# Reshaping a minibinder for a putative thymidylate synthase

A tryptophan on a loop is the landmark of this binding site, which also offers several tyrosines and many acidic side chains. The target is a putative thymidylate synthase from Methanosarcina acetivorans, and the design is an 81-residue helical minibinder.

Target sequence: MEDKFEIGRIIRAKNISDAWYRGLNIIWNHGQVITDERGSQIREFMDLMVVIENPYTDRIPEDTAWNEERLEEYAKQLISGENAQDFEYTYGQRLRNWNEEVDQIEYVIEKLQESPTSRRATAVTWIPPVDTKVNEVPCMILDDFKIRDGKVHLTTLFRSHDFGGAYPANLYGLSKLLEYVAGRVGVEPGMITTVSISAHVYDHDWDMVENIVKGIN

Starting binder: VTLSEEDLEGLSPAERQRKTHAYIRAVKRMSPEELAENAAKQAAIAARGGRHRRLRRLLANPQALLNLYAQHGDEFDLMEE

Folding the sequences together gives this model.
């Protein structure tokens, strides 16, 4: 009857599809129902870490609604920094032209080329003077790159992470970004780790998630 | 499938979110040909005008809407400027 409030779990997943299914399972079975700022209900698990051992195979979960062409276009925007909507920021814009001043991905590449063992190859999306004044702020906060054991690994922090709708697209795009960085640096791409501070599923996705979770249990 | 300002007017934020999500779900599955056809339909709707510029611009460019959704999940409201 009484479940204790739980925060913090680590999943080691084979690939992106496995990461998604197992993350949904945690959120569904161990998450808490709360009402969000707009009156929708979410099921939320705080501080979910997922280590993805091979993000380059099976990276489009079978049950996702995302079409591969749509994901490929998203990944291009994430990597190139181009933005056809001059009134909306994009993650690519935040990474490649942060505050109209810094290409942080070029910084990451150059840092790792100069100092392969560096602990300083980090890119951030938030611009506090801008973002603290608006309602729609980045969910992905930072991307950190480290070369270890001959591969470049990515750890990414999400303050808020819609596992039902966005996680598959985010990981597809991040796998492409990591491949891009790896190619530029001249090393193999490695693991992706997501840290989702609010890992959640909106009520309009609950039926889908329940069906998925029943199918894997 | 289309979405317009008329479809969303008078709804609570949560109701707008659900309708927007249903539209996004359809767009997520579109082939390049389907997306181009849908964008043309949405551009025609946008050309009629309305009170919400952001809504019209995003609906007329379905891939841009999907990119916004990937960034925010459902943490946005198309009727907010």
């Amino acid at each position: 009857m009484e479940d204790k409030f739980e925060i913090g779990r680590i999943i080691r997943a084979k690939n992106i599809s496995d990461a998604w299914y197992r993350g949904l399972n945690i959120i569904w079975n161990h998450g808490q129902v709360i009402t969000d700022e707009r009156g929708s209900q979410i099921r939320e698990f705080m501080d979910l870490m997922v280590v993805i051992e091979n993000p380059y195979t099976d990276r489009i979960p079978e049950d996702t609604a995302w079409n591969e062409e749509r994901l490929e276009e998203y990944a291009k925007q994430l990597i190139s920094g181009e933005n056809a909507q001059d009134f909306e920021y994009t993650y690519g814009q935040r990474l490649r032209n942060w505050n109209e001043e810094v290409d942080q991905i070029e910084y990451v590449i150059e840092k790792l080329q100069e100092s392969p063992t560096s602990r300083r190859a980090t890119a951030v999306t938030w611009i506090p003077p801008v973002d603290t004044k608006v309602n729609e702020v980045p969910c992905m906060i930072l991307d950190d790159f480290k070369i270890r054991d001959g591969k470049v690994h990515l750890t990414t922090l999400f303050r808020s992470h819609d596992f039902g709708g966005a996680y598959p697209a985010n990981l597809y795009g991040l796998s492409k970004l990591l491949e891009y960085v790896a190619g530029r640096v001249g090393v193999e791409p490695g693991m992706i780790t997501t840290v989702s501070i609010s890992a959640h599923v909106y009520d309009h996705d609950w039926d889908m998630v329940e069906n998925i979770v029943k199918g894997i249990n | 499938v289309t979405l317009s300002e008329e479809d969303l007017e008078g709804l609570s934020p949560a109701e707008r979110q659900r309708k927007t999500h249903a539209y996004i779900r359809a767009v997520k599955r579109m082939s390049p040909e389907e997306l181009a056809e849908n964008a043309a339909k949405q551009a025609a709707i946008a050309a009629r005008g309305g009170r919400h510029r952001r809504l019209r611009r995003l609906l007329a460019n379905p891939q841009a809407l999907l990119n916004l959704y990937a960034q925010h999940g459902d943490e946005f409201d198309l009727m907010e400027e």

All structures and outcomes here are computed, and none has been checked by experiment. Each round mutates the current lead, meaning the best design so far.

## Round 1: E75D

Q: What happens when binder loop residue Glu75 is shortened to aspartate?

A: E75D is predicted to improve binding and is carried forward. Glu75 forms a salt bridge with target Arg159 and a hydrogen bond with Ser160. Asp75 instead pairs with target Arg38, despite lying near the like-charged Asp36. Arg38 may be the better partner for this loop.

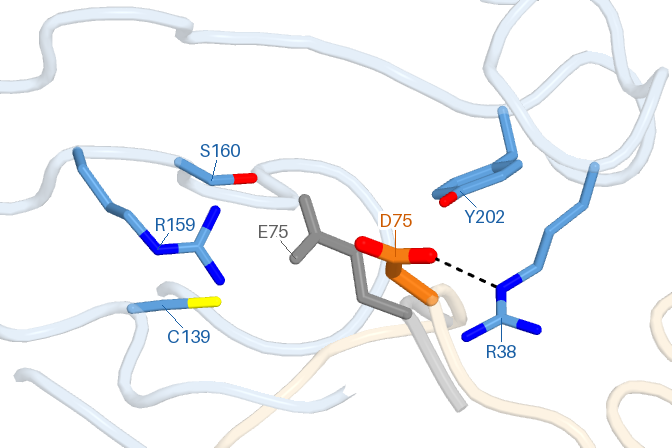
E75D, with the old side chain gray, the new one orange, and target residues including Arg38, Arg159 and Ser160 blue. In every panel, a dashed line is a polar contact in that particular model; only those that persist from model to model count as bonds in the text.

## Round 2: F76E

Q: Can glutamate replace the neighboring binder residue, Phe76?

A: F76E is predicted to impair binding, so it is dropped. Phe76 rests against target Glu136. Glutamate keeps that contact and adds backbone hydrogen bonds, but brings its charge close to target Glu88 and Glu136. Repulsion probably outweighs the gains.

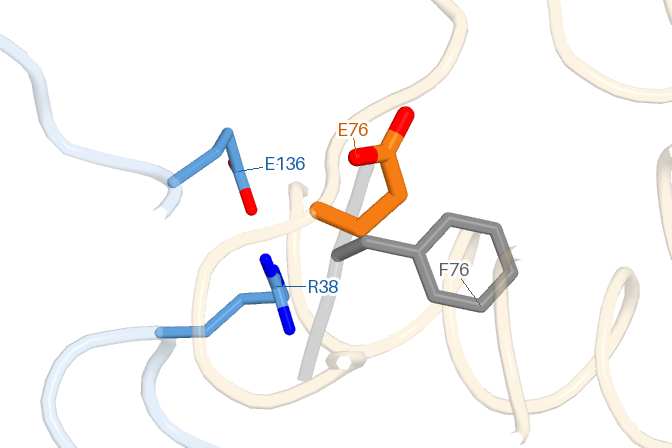
F76E beside target Arg38 and Glu136.

## Round 3: D75Y

Q: How does tyrosine compare with the binder's Asp75?

A: Predicted binding is about the same with D75Y, and Asp75 stays. Tyrosine trades the salt bridge to target Arg38 for hydrogen bonds and packing with Arg38 and Asn135. Engaging Arg38 apparently does not require a charge.

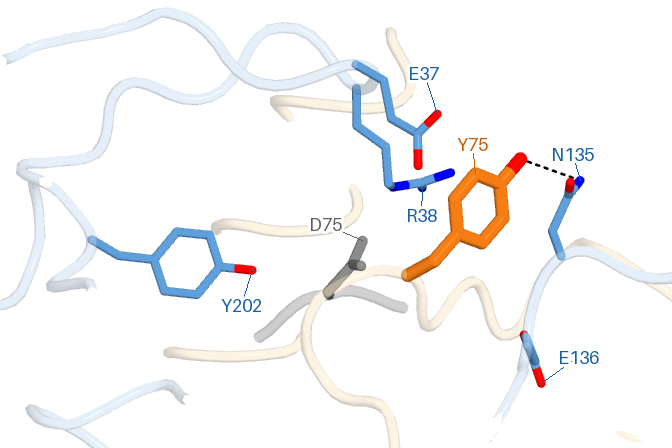
D75Y with target Arg38, Asn135 and their neighbors.

## Round 4: P13Y+N61Y+H72I

Q: What if the binder takes tyrosines at Pro13 in helix 1 and Asn61 in a loop, plus isoleucine at His72 in helix 4?

A: Together, P13Y+N61Y+H72I is predicted to impair binding and is discarded. The tyrosines turn glancing contacts with target Arg38 and Gln85 into packing. Ile72 still touches target Glu136 but cannot make histidine's hydrogen bond to Tyr89. No single mutation can be blamed.

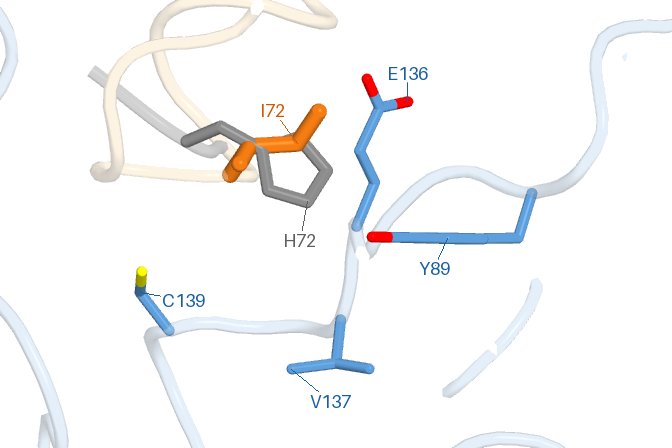
H72I among target Tyr89, Glu136, Val137 and Cys139.

## Round 5: R29V

Q: What does valine do in place of Arg29 in binder helix 1?

A: R29V leaves predicted binding essentially unchanged and is not kept. Either side chain leans on target Ala65, which suggests that arginine's charge adds little here.

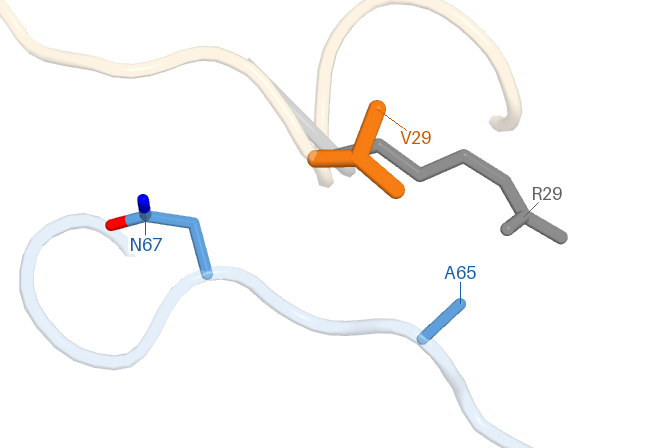
R29V near target Ala65 and Asn67.

## Round 6: H21R+N61Q+Q71D

Q: How does the binder fare with arginine at His21 in helix 1, glutamine at Asn61 and aspartate at Gln71 in helix 4?

A: H21R+N61Q+Q71D is predicted to bind much like the current lead, which stays. Arg21 still lies against target His204 and turns a hydrogen bond with Asp205 into a salt bridge. Gln61 hydrogen-bonds to target Gln85. Asp71 holds on to target Tyr91 and bonds to Tyr74, but loses contact with Thr90. Gains and losses may cancel.

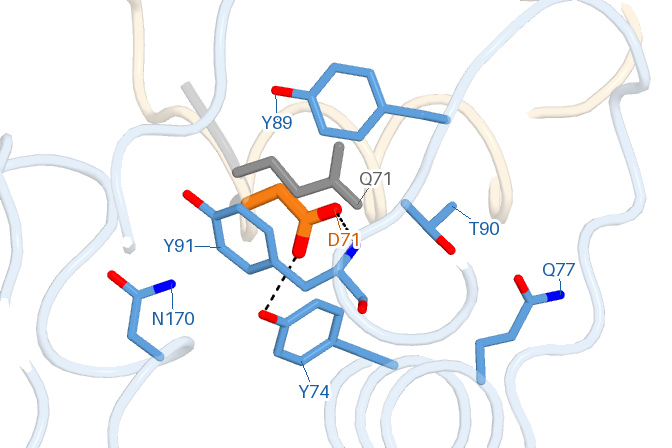
Q71D with target residues including Tyr74, Thr90 and Tyr91.

## Round 7: D74W

Q: What follows from putting tryptophan at binder loop residue Asp74?

A: D74W makes little difference to predicted binding and is set aside. Both residues fit against target Tyr202 and His204. Tryptophan removes a negative charge near target Asp162 and Asp205, but gives up hydrogen bonds to Asp162 and His204, plausibly an even trade.

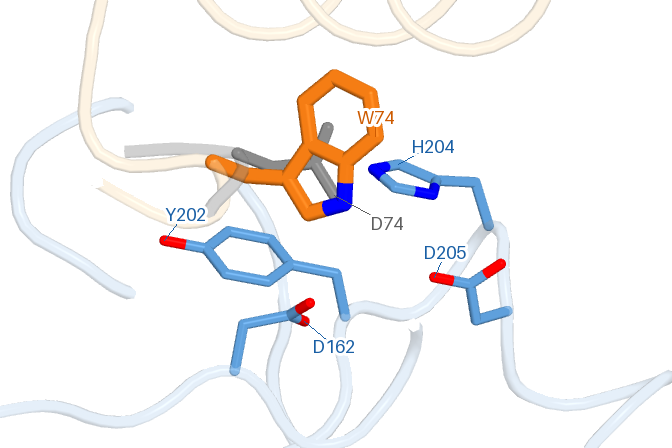
D74W amid target Asp162, Tyr202, His204 and Asp205.

## Round 8: K28M

Q: What if Lys28 in binder helix 1 becomes methionine?

A: K28M is predicted to improve binding and joins the current lead. Like lysine, methionine nestles against target Ala65 and Trp66, although a backbone hydrogen bond to target Asn67 disappears. This nonpolar patch probably prefers an uncharged neighbor. Elsewhere, binder Arg25 gains a salt bridge with target Asp205.

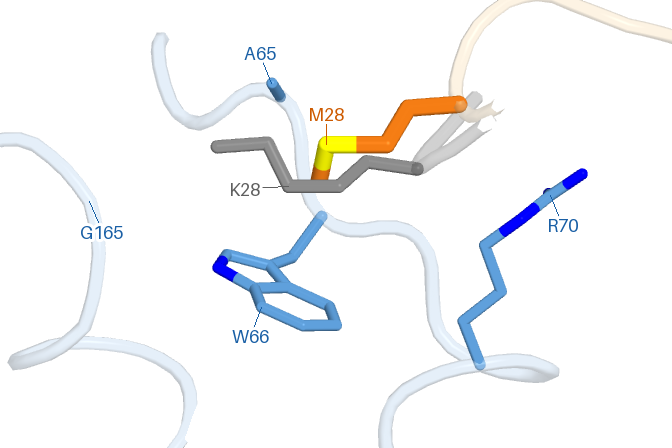
K28M with target Ala65, Trp66, Arg70 and Gly165.

## Round 9: P32S

Q: How does serine compare with Pro32 in binder helix 2?

A: P32S is predicted to improve binding slightly, and it is kept. Proline has no consistent target contact in the current lead, whereas serine's hydroxyl hydrogen-bonds to target Glu69. That added bond could account for the small gain.

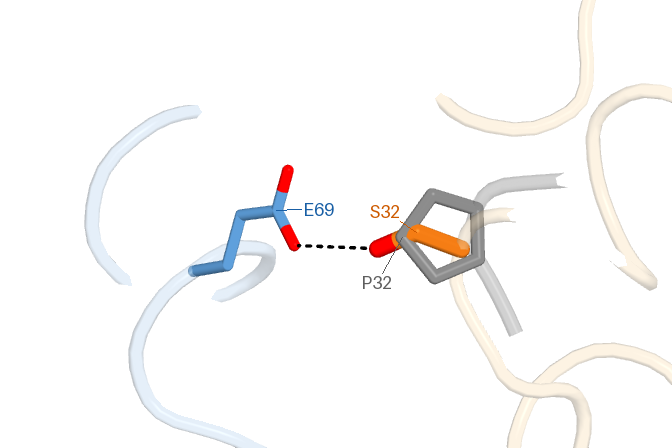
P32S next to target Glu69.

## Round 10: D74G

Q: What happens if binder Asp74 loses its side chain altogether?

A: With D74G, predicted binding holds level, so Asp74 remains. Glycine preserves the backbone hydrogen bond to target Asp162 while shedding the contacts with Tyr202 and His204. Relief from the nearby negative charges may offset that loss.

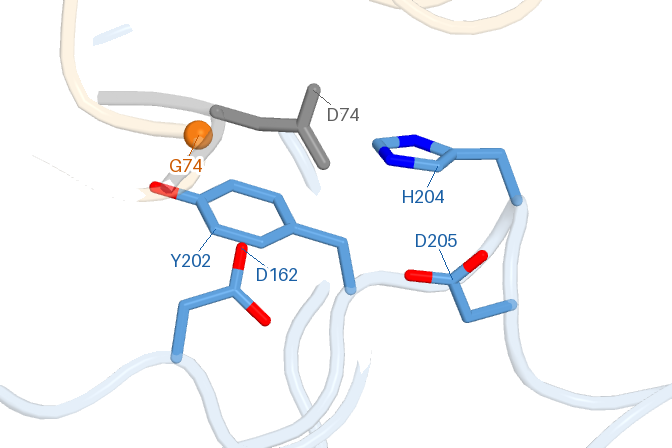
D74G with target Asp162, Tyr202, His204 and Asp205.

## Round 11: Q17R

Q: Does arginine suit the place of Gln17 in binder helix 1?

A: Q17R is predicted to impair binding, and the current lead stands. Glutamine touches target Arg38 and hydrogen-bonds to Ser40. Arginine keeps the Ser40 bond, reaches target Tyr202 and His204, and pairs with Asp203. However, binder Ala14 loses its hold on target Arg38, Gly39 and Ser40. Arginine may also crowd binder Asp74, which uses the same target rings.

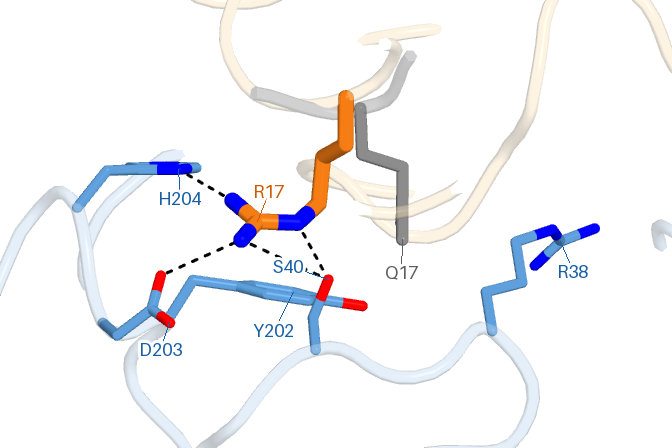
Q17R among target Arg38, Ser40, Tyr202, Asp203 and His204.

## Round 12: A14F

Q: What comes of enlarging Ala14 in binder helix 1 to phenylalanine?

A: A14F has no clear effect on predicted binding and is left out. Both residues share a backbone hydrogen bond with target Arg38 and sit against Gly39 and Ser40. The ring finds no new partner.

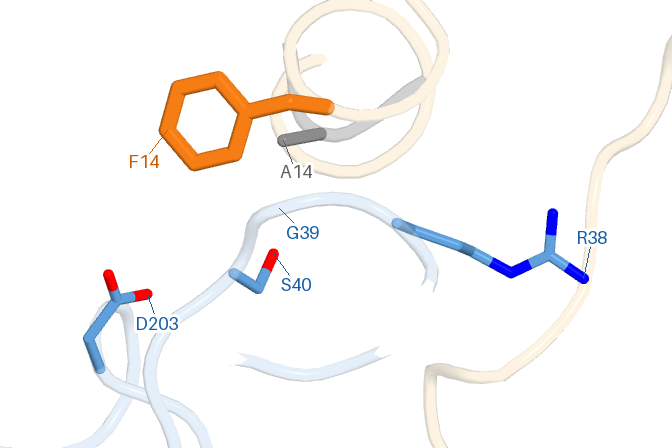
A14F beside target Arg38, Gly39, Ser40 and Asp203.

## Round 13: R25K

Q: Can lysine stand in for Arg25 in binder helix 1?

A: Predicted binding barely moves with R25K, and Arg25 stays. Lysine retains the salt bridge to target Asp205 but loses contact with Ala65 and the Gly164 backbone. Those extra contacts seem to matter little.

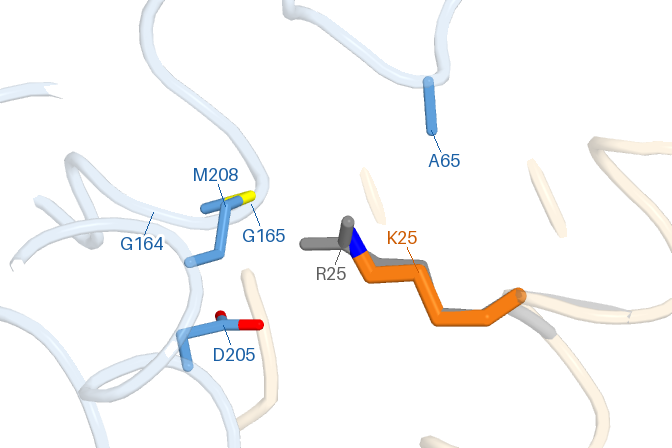
R25K with target residues including Ala65, Gly164 and Asp205.

## Round 14: Q71M+H72D+D74S

Q: What if binder Gln71, His72 and Asp74 become methionine, aspartate and serine?

A: Q71M+H72D+D74S is predicted to leave binding about where it is, and is not adopted. Met71 still lies along target Tyr89, Thr90 and Tyr91, without glutamine's side-chain hydrogen bonds. Asp72 keeps the bond to target Tyr89 but puts a like charge near Glu136. Ser74 bonds to target Asp162 without repelling it, and lets go of Tyr202 and His204. Opposing effects could be hidden in this combination.

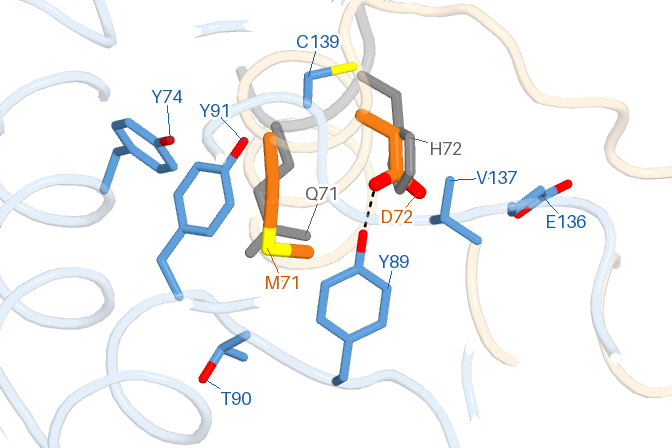
Q71M+H72D with target residues including Tyr89, Thr90, Tyr91 and Glu136.

## Round 15: Q17R+R29A+D74G

Q: How does the binder respond to arginine at Gln17, alanine at Arg29 and glycine at Asp74 together?

A: Q17R+R29A+D74G is predicted to improve binding and becomes the current lead. Arg17 again leaves target Arg38 and engages Ser40, Tyr202, Asp203 and His204. Gly74 keeps only its backbone bond to target Asp162. Ala29 grazes target Ala65 and Asn67, replacing an arginine that by now has no stable contact.

On the same background, Q17R alone is unfavorable and D74G alone is neutral. Removing the Asp74 side chain may free the target's rings for Arg17, but R29A is never tested alone, so the credit cannot be divided.

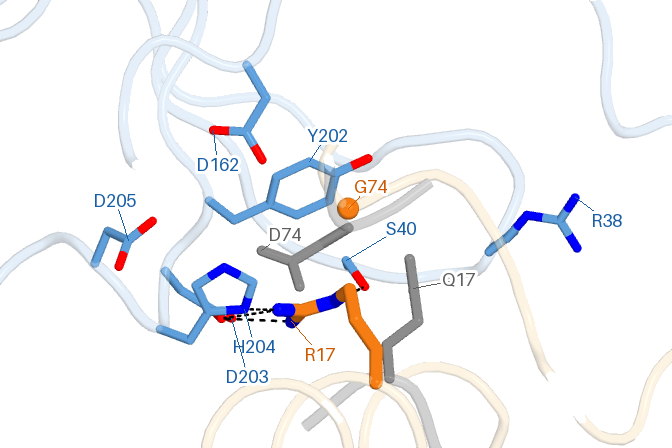
Q17R+D74G with target residues including Ser40, Asp162, Tyr202, Asp203 and His204.

## Round 16: M28A

Q: What happens when binder Met28 is trimmed to alanine?

A: M28A is predicted to bind about equally well, and Met28 remains. Alanine loses target Ala65 but keeps the Trp66 contact and the backbone bond to target Asn67, which the current lead has regained. The benefit of K28M may therefore owe more to removing lysine than to methionine's bulk.

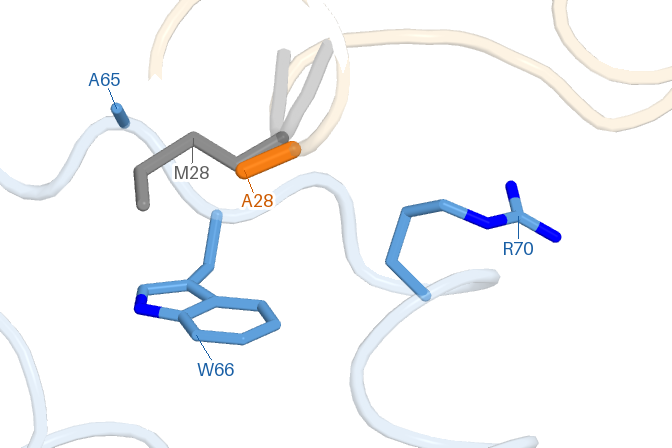
M28A near target Ala65, Trp66 and Arg70.

## Round 17: S32D

Q: How does aspartate fare in place of binder Ser32?

A: S32D brings no appreciable change in predicted binding, so Ser32 stays. Serine now hydrogen-bonds to target Glu69 and Arg70. Aspartate forms a salt bridge with Arg70 but sits close to Glu69, so attraction and repulsion probably balance.

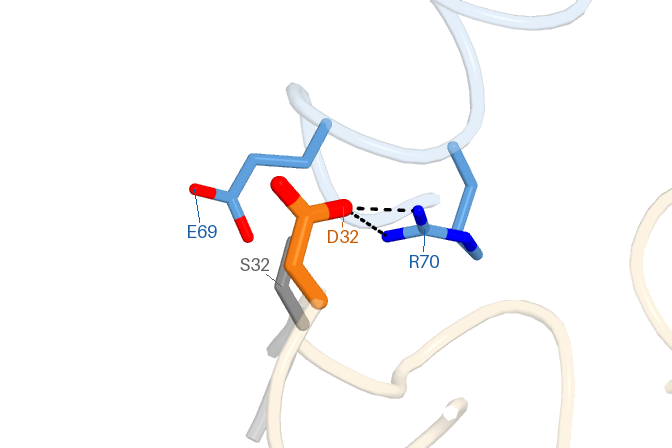
S32D beside target Glu69 and Arg70.

## The final design

The best design carries Q17R+K28M+R29A+P32S+D74G+E75D. It is predicted to bind far better than the starting binder, and its interface is modelled with confidence.

Final binder: VTLSEEDLEGLSPAERRRKTHAYIRAVMAMSSEELAENAAKQAAIAARGGRHRRLRRLLANPQALLNLYAQHGGDFDLMEE

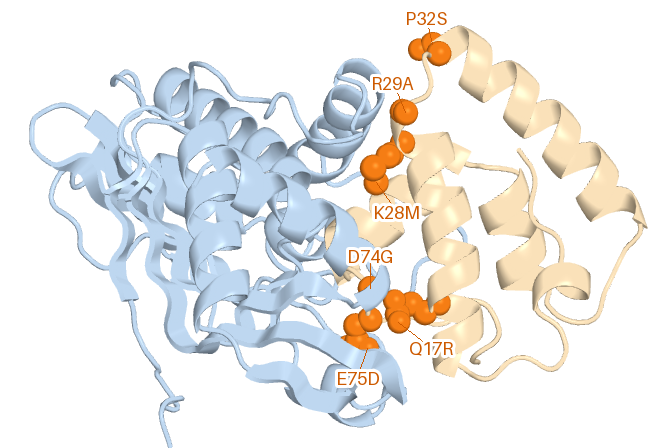
The final complex, with the target pale blue, the binder pale orange, and side chains that differ from the start as orange spheres.

## What this target wants from a binder

In the models, binder helix 4 supplies much of the interface. Its Leu66 and Tyr69 cover target Trp66, its Asn67 and Ala70 meet target Tyr74, and its Gln71 lies along target Tyr89, Thr90 and Tyr91. Nearby, binder Arg54 and Arg57 pair with target Glu136 and Asp86. Of these binder residues only Gln71 is varied, so their importance is inferred from structure.

The predictions favor an uncharged, nonpolar residue at binder position 28 beside target Trp66 and, slightly, a small polar one at 32 facing target Glu69 and Arg70. At binder position 75, they favor a partner for target Arg38, either aspartate or tyrosine. Arginine at binder position 17, reaching target Asp203, is favored in the company of Gly74 and Ala29.

They argue against that arginine on its own, glutamate at binder position 76 beside the target's acids, and the P13Y+N61Y+H72I combination. Extra bulk at binder position 14 or 74 brings no predicted gain.